The target is a selenoprotein W-related protein, possibly a single domain of it, and the binder is a nanobody of 125 residues.

Target sequence: MTTKIKIKYCVPCGYLAKAEEFKKALEEKGGEVELVEGDRGVFDVWVNDKLVFSKHEQGRYPEIEEITSKLP

Starting nanobody: QVQLVESGGGSVQAGGSLRLSCAASGSTSSLYTLGWFRQAPGKEREGVAALIRVFGTTYYANSVKGRFTVSLDNAKNTVYLQMNSLKPEDTALYYCAAVESDYAYWDDPEDYKYWGQGTQVTVSA

Backbone model:
Amino acid sequence: MTTKIKIKYCVPCGYLAKAEEFKKALEEKGGEVELVEGDRGVFDVWVNDKLVFSKHEQGRYPEIEEITSKLP
Amino acid sequence: QVQLVESGGGSVQAGGSLRLSCAASGSTSSLYTLGWFRQAPGKEREGVAALIRVFGTTYYANSVKGRFTVSLDNAKNTVYLQMNSLKPEDTALYYCAAVESDYAYWDDPEDYKYWGQGTQVTVSA
Repeated sequence: MTTKIKIKYCVPCGYLAKAEEFKKALEEKGGEVELVEGDRGVFDVWVNDKLVFSKHEQGRYPEIEEITSKLP
Repeated sequence: QVQLVESGGGSVQAGGSLRLSCAASGSTSSLYTLGWFRQAPGKEREGVAALIRVFGTTYYANSVKGRFTVSLDNAKNTVYLQMNSLKPEDTALYYCAAVESDYAYWDDPEDYKYWGQGTQVTVSA
């Protein structure tokens, strides 16, 4: 089964470059990544429909290892 | 604690080019979004172009895409707006703006903290 990953991010805030960096890295690990537009300040990552990182909650971008460590 | 100074405005005929400069001084390493706005007489200030400093990502208003290019010289702390194929409707007072927040909308002037005094661009038919 392919791991489903969703990255929800604020497009007009300029987070696209970070979202694409994560998409590339997670696809190299076999994930299926969907990028979805989010509200102001949002950078949230779901793995198999579970929220694993939220920028609002943590006050920072994730490190890629924080997401890859949560892959099945 | 950031000062912005625009230069490079002037008068040109339609089809011409101008390069605007915005020199930043002070605590410039903290800036996240650097933007250009313009205000024509009787109109609201509108976003023209912006650059996300750490990523190099750029945004443009639809009316200027393909004609204007925003760029940053980190060594000089200077943002440029290269304006090609200028049209009379580009006539406006152009402002440089900047903000530290990483959640500012690039085209929303209320999200920007630092502003220059503006430089006039006049494009004659």

The site centres on the target's Cys10 to Tyr15 stretch, bordered by its Ala17, Lys18, Arg40, Gly41, Lys55, His56 and Tyr61. Numbering runs sequentially along each chain, without an antibody scheme. Below, target residues are labelled as such, and all others belong to the binder. None of these binders has been made or assayed; structures and outcomes alike are computed. Each step starts from the best design so far and is compared with it.

Problem 1: Ala104, in the binder's CDR3 loop, only grazes target Pro12, Cys13 and Arg40. What does Ala104Gly do?

Solution: Predicted affinity is lower, so alanine stays. The model finds no reliable pose, leaving no contacts to interpret. Glycine may make the loop too flexible.

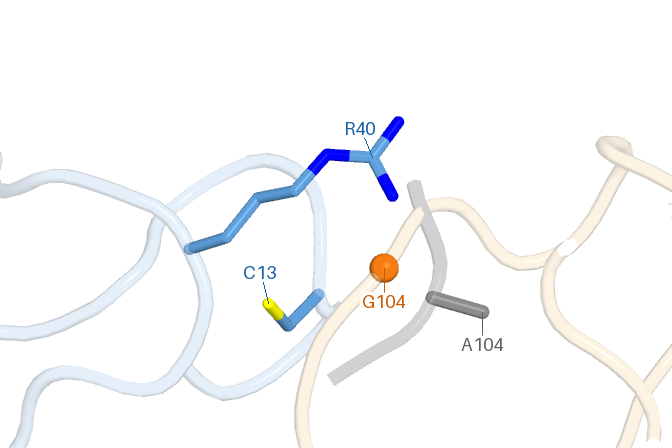
Ala104Gly near target Cys13 and Arg40, with the old side chain gray, the new one orange and target residues blue. Only one of the repeated predictions is pictured each time, with dashes for its possible hydrogen bonds; a bond that most other predictions lack is treated as absent in the text.

Problem 2: Thr57 in CDR2 lightly brushes target Ala17. How does Thr57Arg fare?

Solution: It gives lower predicted affinity and is dropped. The binder cannot be placed with confidence, though a long side chain may be hard to accommodate here.

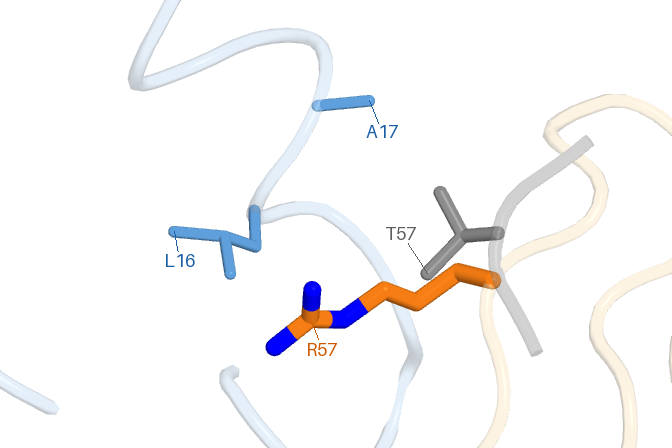
Thr57Arg beside target Leu16 and Ala17.

Problem 3: Tyr103 in CDR3 rests against target Arg40 and hydrogen-bonds to it through the binder's backbone. What follows from Tyr103Glu?

Solution: Predicted affinity is much higher, and the mutation is kept. Glu103 retains the backbone bond, lies against target Gly41 and forms a salt bridge with target Lys55, while Asp102 gains contact with target Tyr15. A second acid near that lysine, which already pairs with Asp102, probably explains the gain.

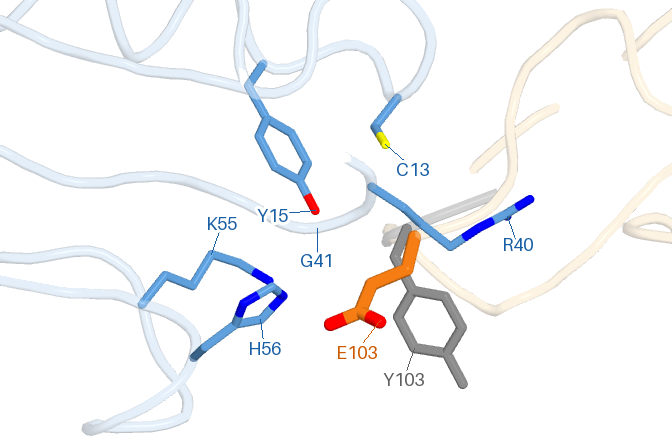
Tyr103Glu among target Arg40, Gly41, Lys55 and His56.

Problem 4: Asp102 in CDR3 pairs with target Lys55, touches target Tyr15 and bonds to that tyrosine through its own backbone. What happens with Asp102Pro?

Solution: The result is far lower predicted affinity, and aspartate remains. No dependable pose emerges. Proline lacks both the charge and a backbone NH, and it restricts the loop's shape; any of these could matter.

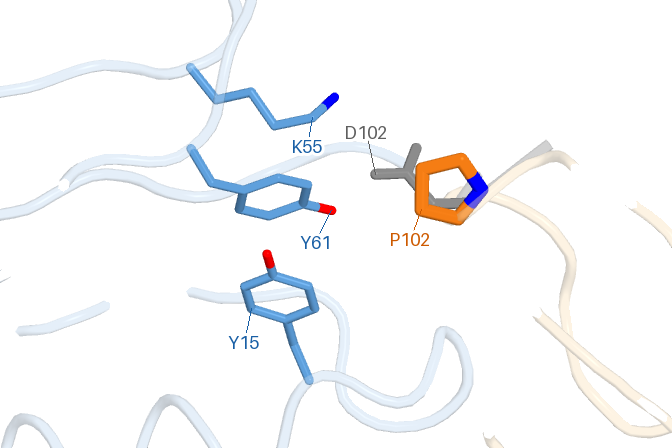
Asp102Pro with target Tyr15, Lys55 and Tyr61.

Problem 5: Glu103 contacts target Arg40, Gly41 and Lys55, while Pro109, also in CDR3, has no consistent partner. What does Glu103Tyr/Pro109Ala do?

Solution: Predicted affinity is much lower, and both mutations are discarded. Tyr103 leans on target Arg40 again, with no bridge to target Lys55, and Ala109 makes no stable contact. This mirrors step 3, so losing the glutamate is the likely cause, although Pro109Ala may contribute.

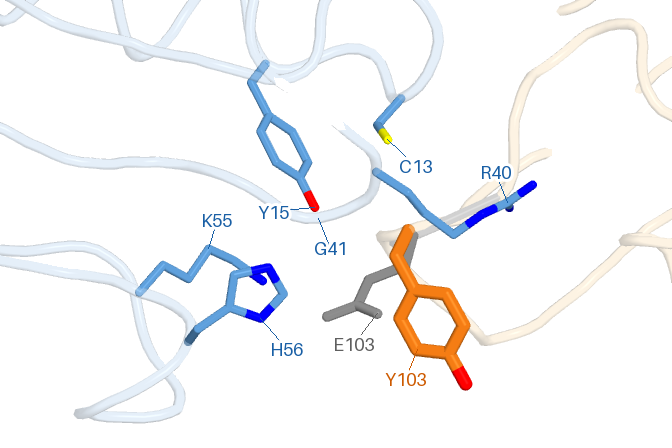
Glu103Tyr among target Arg40, Gly41 and Lys55.

Problem 6: In the best design so far, Tyr32 in CDR1 hydrogen-bonds to the backbone of target Cys13. How does Tyr32Ile compare?

Solution: Its predicted affinity is lower, so tyrosine stays. Ile32 finds no lasting contact. Phe55 shifts from target Ala17 to target Tyr15, and Ile52 and Asp102 lose packing. A shorter, branched side chain probably cannot reach where a ring does.

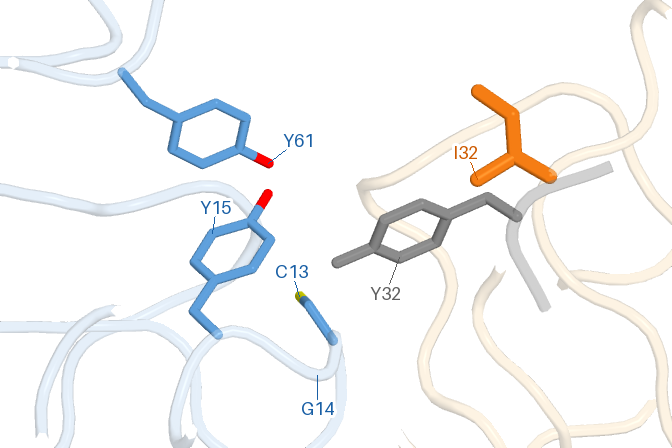
Tyr32Ile near target Cys13, Gly14, Tyr15 and Tyr61.

Problem 7: Thr57 grazes target Ala17. Its CDR2 neighbour Tyr59 hydrogen-bonds to the backbone of target Val11 and Gly14 and lies against target Pro12 and Gly14. What comes of Thr57Asn/Tyr59Pro?

Solution: The pair has lower predicted affinity and is set aside. Asn57 bonds to the backbone of target Gly14, but Pro59 touches only that glycine. Losing the ring's coverage may outweigh the new bond, though the two mutations cannot be separated.

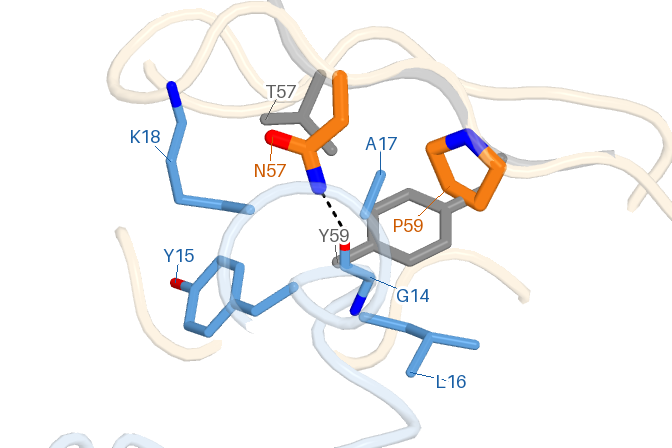
Thr57Asn/Tyr59Pro along target Gly14 to Lys18, with the old binder overlaid on the new pose.

Problem 8: Tyr32 bonds to the target backbone at Cys13, and Tyr59 does so at target Val11 and Gly14. What is the effect of Tyr32Glu/Tyr59Asp?

Solution: Predicted affinity is lower, and neither is kept. Glu32 has no steady partner, Asp59 scarcely reaches target Gly14, and CDR2 packing rearranges. Acids probably suit this uncharged stretch poorly, since they are costly to bury and cannot donate hydrogen bonds to backbone carbonyls.

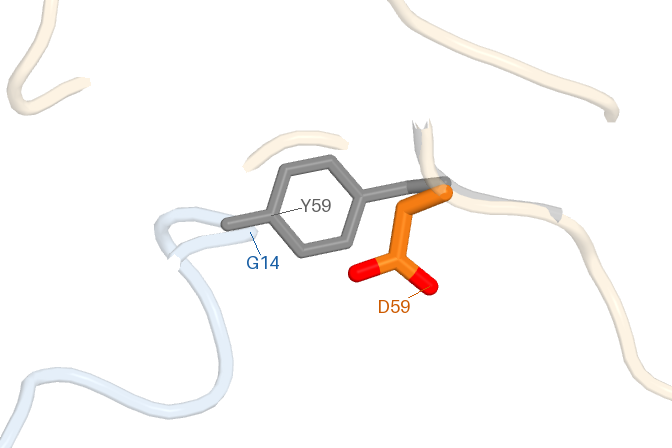
Tyr59Asp near target Gly14, with the old binder superposed on the new pose.

Problem 9: Tyr59 covers target Pro12 and Gly14 and hydrogen-bonds to the nearby target backbone. What happens when Tyr59Phe removes just its hydroxyl?

Solution: Predicted affinity is higher, and Phe59 is carried forward. The hydrogen bonds disappear, and the ring sits against target Val11, Pro12 and Gly14. Nonpolar packing seems to be what counts here; the hydroxyl's bonds may not have repaid the cost of stripping away its water.

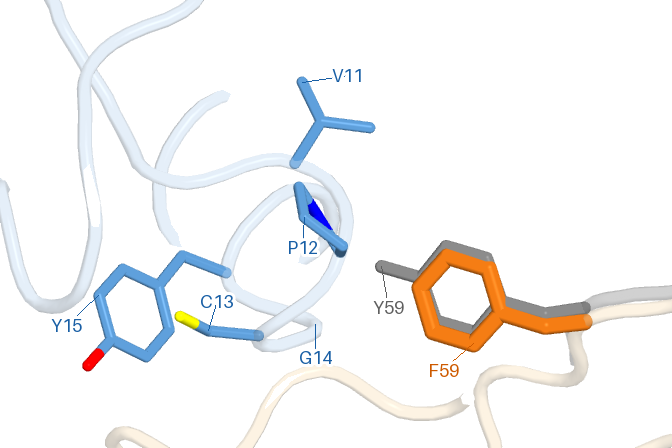
Tyr59Phe against target Val11 to Tyr15.

Problem 10: Ile52 in CDR2 presses on target Gly14. What does Ile52Gly do?

Solution: It leaves predicted affinity lower, so isoleucine is retained. Gly52 loses the contact, although Thr57 now touches and hydrogen-bonds to target Gly14. Because that target residue has no side chain, the binder probably has to supply the bulk that fills the space.

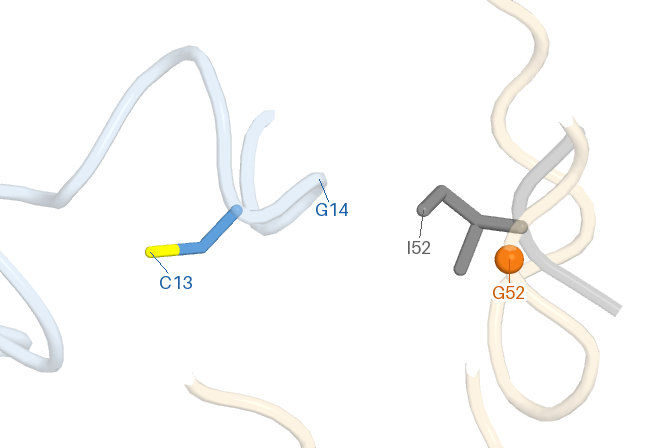
Ile52Gly beside target Cys13 and Gly14.

Problem 11: Thr57 makes only glancing contact with target Gly14 and Ala17. How does Thr57Tyr fare?

Solution: Predicted affinity is lower, and threonine stays. Tyr57 reaches target Leu16, while a salt bridge that the best design so far makes between Asp108 and target Arg40 is lost. Together with the arginine result, this suggests that large residues fit poorly here.

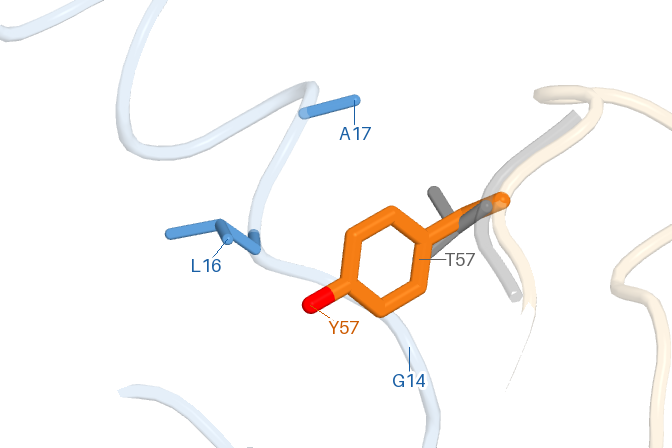
Thr57Tyr with target Gly14, Leu16 and Ala17.

Problem 12: Phe55 in CDR2 nestles against target Ala17, Lys18 and Tyr61. What follows from Phe55Lys?

Solution: Far lower predicted affinity rules it out. Lys55 still touches target Ala17 and forms a salt bridge with target Glu21, but it also sits near the positive charge of target Lys18. Repulsion and lost aromatic packing probably outweigh the bridge.

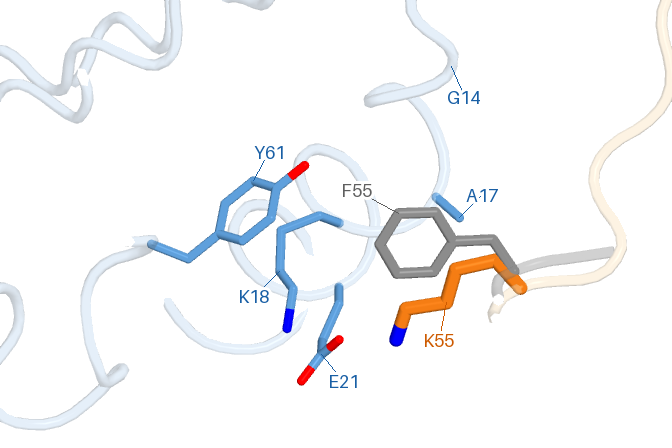
Phe55Lys among target Ala17, Lys18, Glu21 and Tyr61.

Problem 13: Asp102 has its backbone bond to target Tyr15 and its salt bridge with target Lys55. What does Asp102Trp change?

Solution: Predicted affinity comes out lower, so aspartate stays. Trp102 keeps the backbone bond and lies on target Tyr61, which Phe55 no longer touches, while Glu103 takes up the pairing with target Lys55. The added ring apparently does not make up for the missing charge.

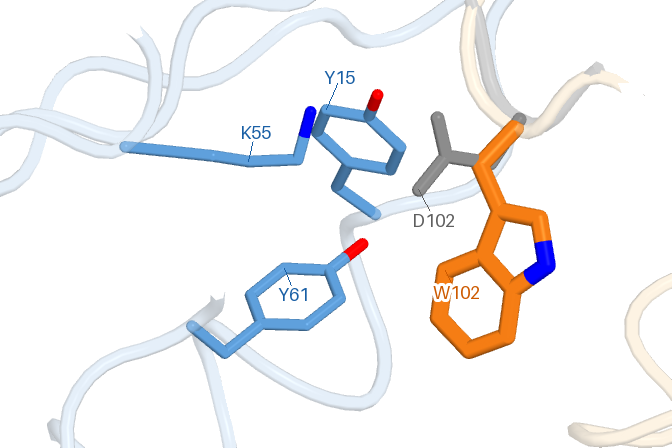
Asp102Trp with target Tyr15, Lys55 and Tyr61.

Problem 14: Asp111 in CDR3 forms a salt bridge with target Arg40. What is the effect of Asp111Asn?

Solution: The mutation gives lower predicted affinity and is dropped. Asn111 still hydrogen-bonds to the arginine, but Asp108 loses its bridge there and Phe55 leaves target Tyr61. Since asparagine and aspartate are similar in shape, charge is the likely difference.

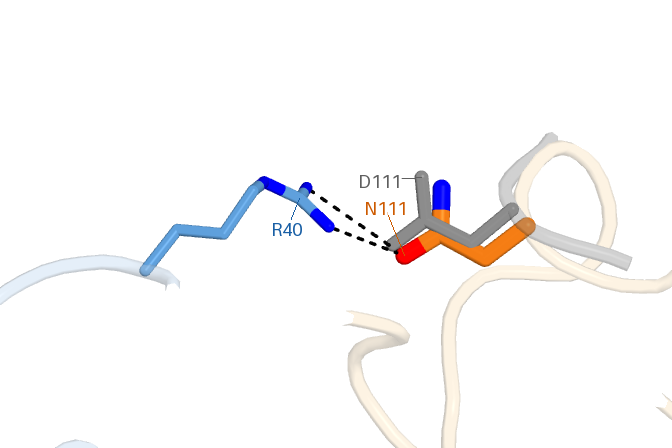
Asp111Asn beside target Arg40.

Problem 15: Tyr32 bonds to the backbone of target Cys13, and Asp108 in CDR3 pairs with target Arg40. How does Tyr32His/Asp108Lys compare?

Solution: Predicted affinity is about the same, and the best design so far stands. His32 just brushes target Cys13, and Lys108 has no regular contact. Neither lost interaction appears essential, unless the two mutations offset each other.

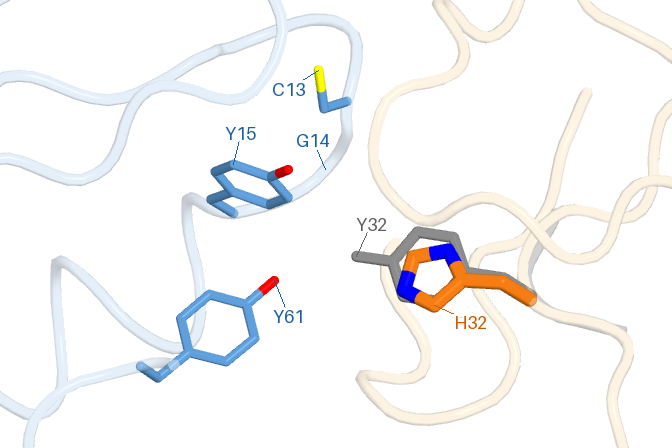
Tyr32His near target Cys13, Gly14, Tyr15 and Tyr61.

Problem 16: Tyr105 in CDR3 lies against target Cys10, Pro12, Cys13 and Arg40 and bonds to that arginine's backbone. Tyr32 still bonds to target Cys13. What comes of Tyr32Phe/Tyr105Phe?

Solution: Predicted affinity is higher, and both are kept. Each loses its hydrogen bond, but Phe32 settles against target Tyr15 and Phe105 preserves its packing. Phe55 also meets target Tyr15, Thr57 bonds to the backbone of target Gly14, and Asp102 bonds to target Tyr61. A snugger fit around these target tyrosines may explain the gain, which belongs to the pair.

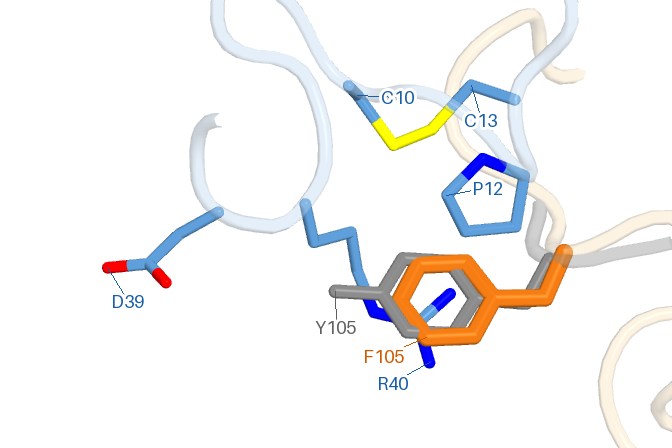
Tyr105Phe among target Cys10, Pro12, Cys13 and Arg40.

Problem 17: Phe55 now touches target Tyr15, Lys18 and Tyr61. Trp106 in CDR3 rests on target Pro12, and their backbones share a hydrogen bond. What does Phe55Tyr/Trp106Phe do?

Solution: Predicted affinity is much lower, so neither is adopted. Phe106 keeps both kinds of contact, but Tyr55 touches only target Ala17, and the new bonds from Thr57 and Asp102 vanish. The hydroxyl may push the ring at position 55 out of place, though the smaller ring at 106 could also be costly.

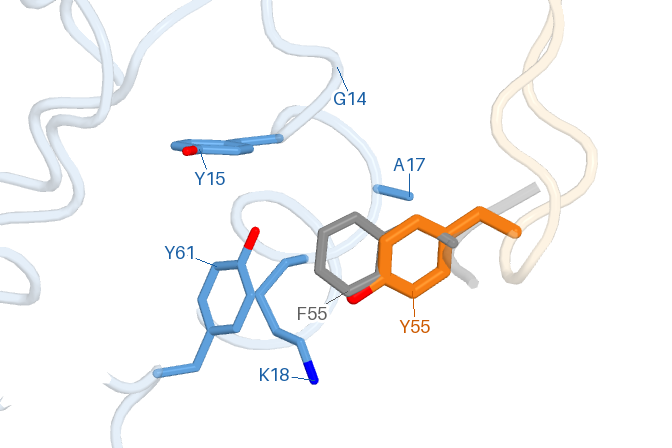
Phe55Tyr with target Tyr15, Ala17, Lys18 and Tyr61.

Problem 18: Phe105 sits against target Cys10, Pro12, Cys13 and Arg40, while Asp108 now only skims that arginine. How does Phe105Tyr/Asp108Lys fare?

Solution: Predicted affinity is essentially unchanged, and the pair is not carried forward. Tyr105 regains its bond to the backbone of target Arg40, and Lys108 has no stable partner. This hints that the hydroxyl matters little and that Phe32 contributes more in step 16, although Asp108Lys clouds the comparison.

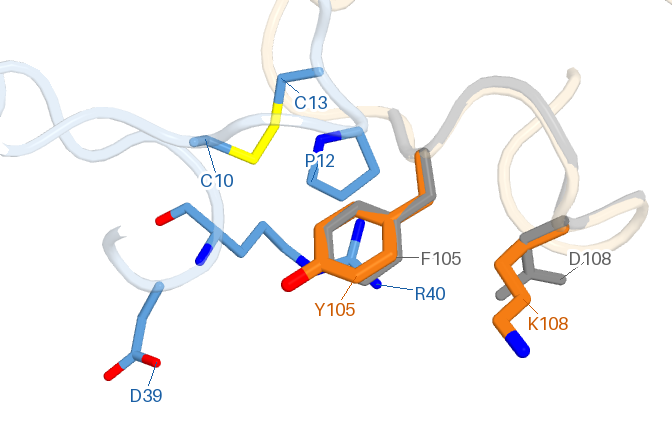
Phe105Tyr/Asp108Lys with target Cys10, Pro12, Cys13, Asp39 and Arg40.

Problem 19: Asp102 pairs with target Lys55 and hydrogen-bonds to target Tyr15 and Tyr61. What happens with Asp102Gln?

Solution: Predicted affinity is far lower, and aspartate is retained. Gln102 keeps only its backbone bond to target Tyr15, and Glu103 also loses its bridge to target Lys55. Leaving that lysine without either acidic partner probably explains why this costs more than Asp102Trp.

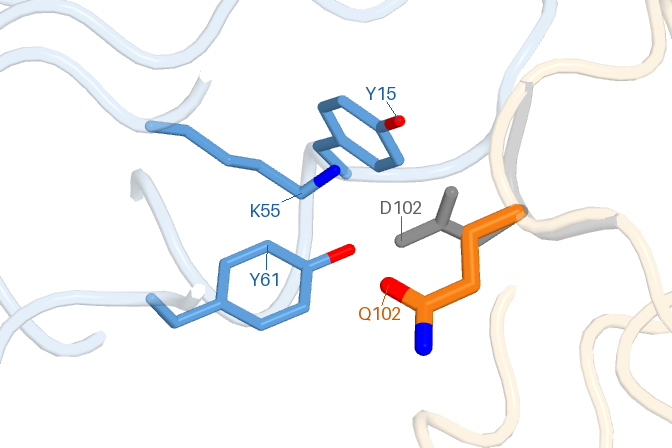
Asp102Gln with target Tyr15, Lys55 and Tyr61.

The best design overall comes from step 16 and carries Tyr32Phe/Tyr59Phe/Tyr103Glu/Tyr105Phe. Its predicted affinity is much higher than that of the starting nanobody, and its interface is modelled with confidence.

Final nanobody: QVQLVESGGGSVQAGGSLRLSCAASGSTSSLFTLGWFRQAPGKEREGVAALIRVFGTTFYANSVKGRFTVSLDNAKNTVYLQMNSLKPEDTALYYCAAVESDEAFWDDPEDYKYWGQGTQVTVSA

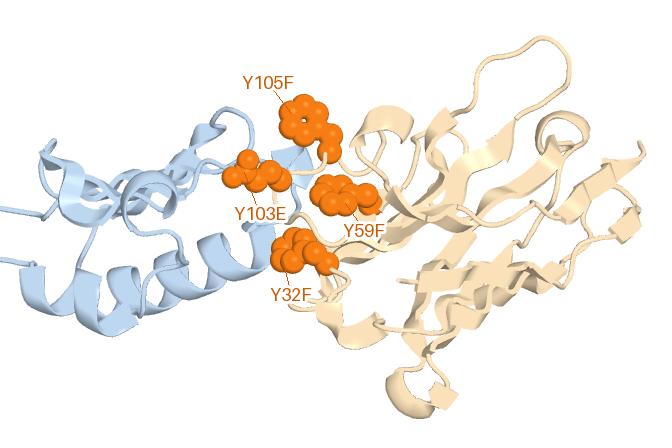
The whole final complex, with the target pale blue, the binder pale orange and the side chains that differ from the start as orange spheres.

The predictions favor acids in CDR3 facing the target's positive charges: Asp102 and Glu103 at target Lys55, and Asp111 at target Arg40. Neutral replacements lower predicted affinity at each of these positions, whereas the charge of Asp108 appears dispensable.

Around the target's Cys10 to Tyr15 stretch, they favor nonpolar, mostly aromatic side chains: phenylalanine at binder positions 32, 55 and 59, isoleucine at 52, and phenylalanine or probably tyrosine at 105. Trp106 covers target Pro12, though its role is never isolated. At position 59, a plain ring is preferred even at the price of hydrogen bonds.

The predictions argue against lysine at binder position 55, large residues at 57, glycine at 52 or 104, and proline at 102. Designs that give up the aromatic ring at 32 or 59 also have lower predicted affinity. Overall, the modelled site prefers negative charge where target Lys55 and Arg40 can pair with it, and close nonpolar packing over the uncharged centre.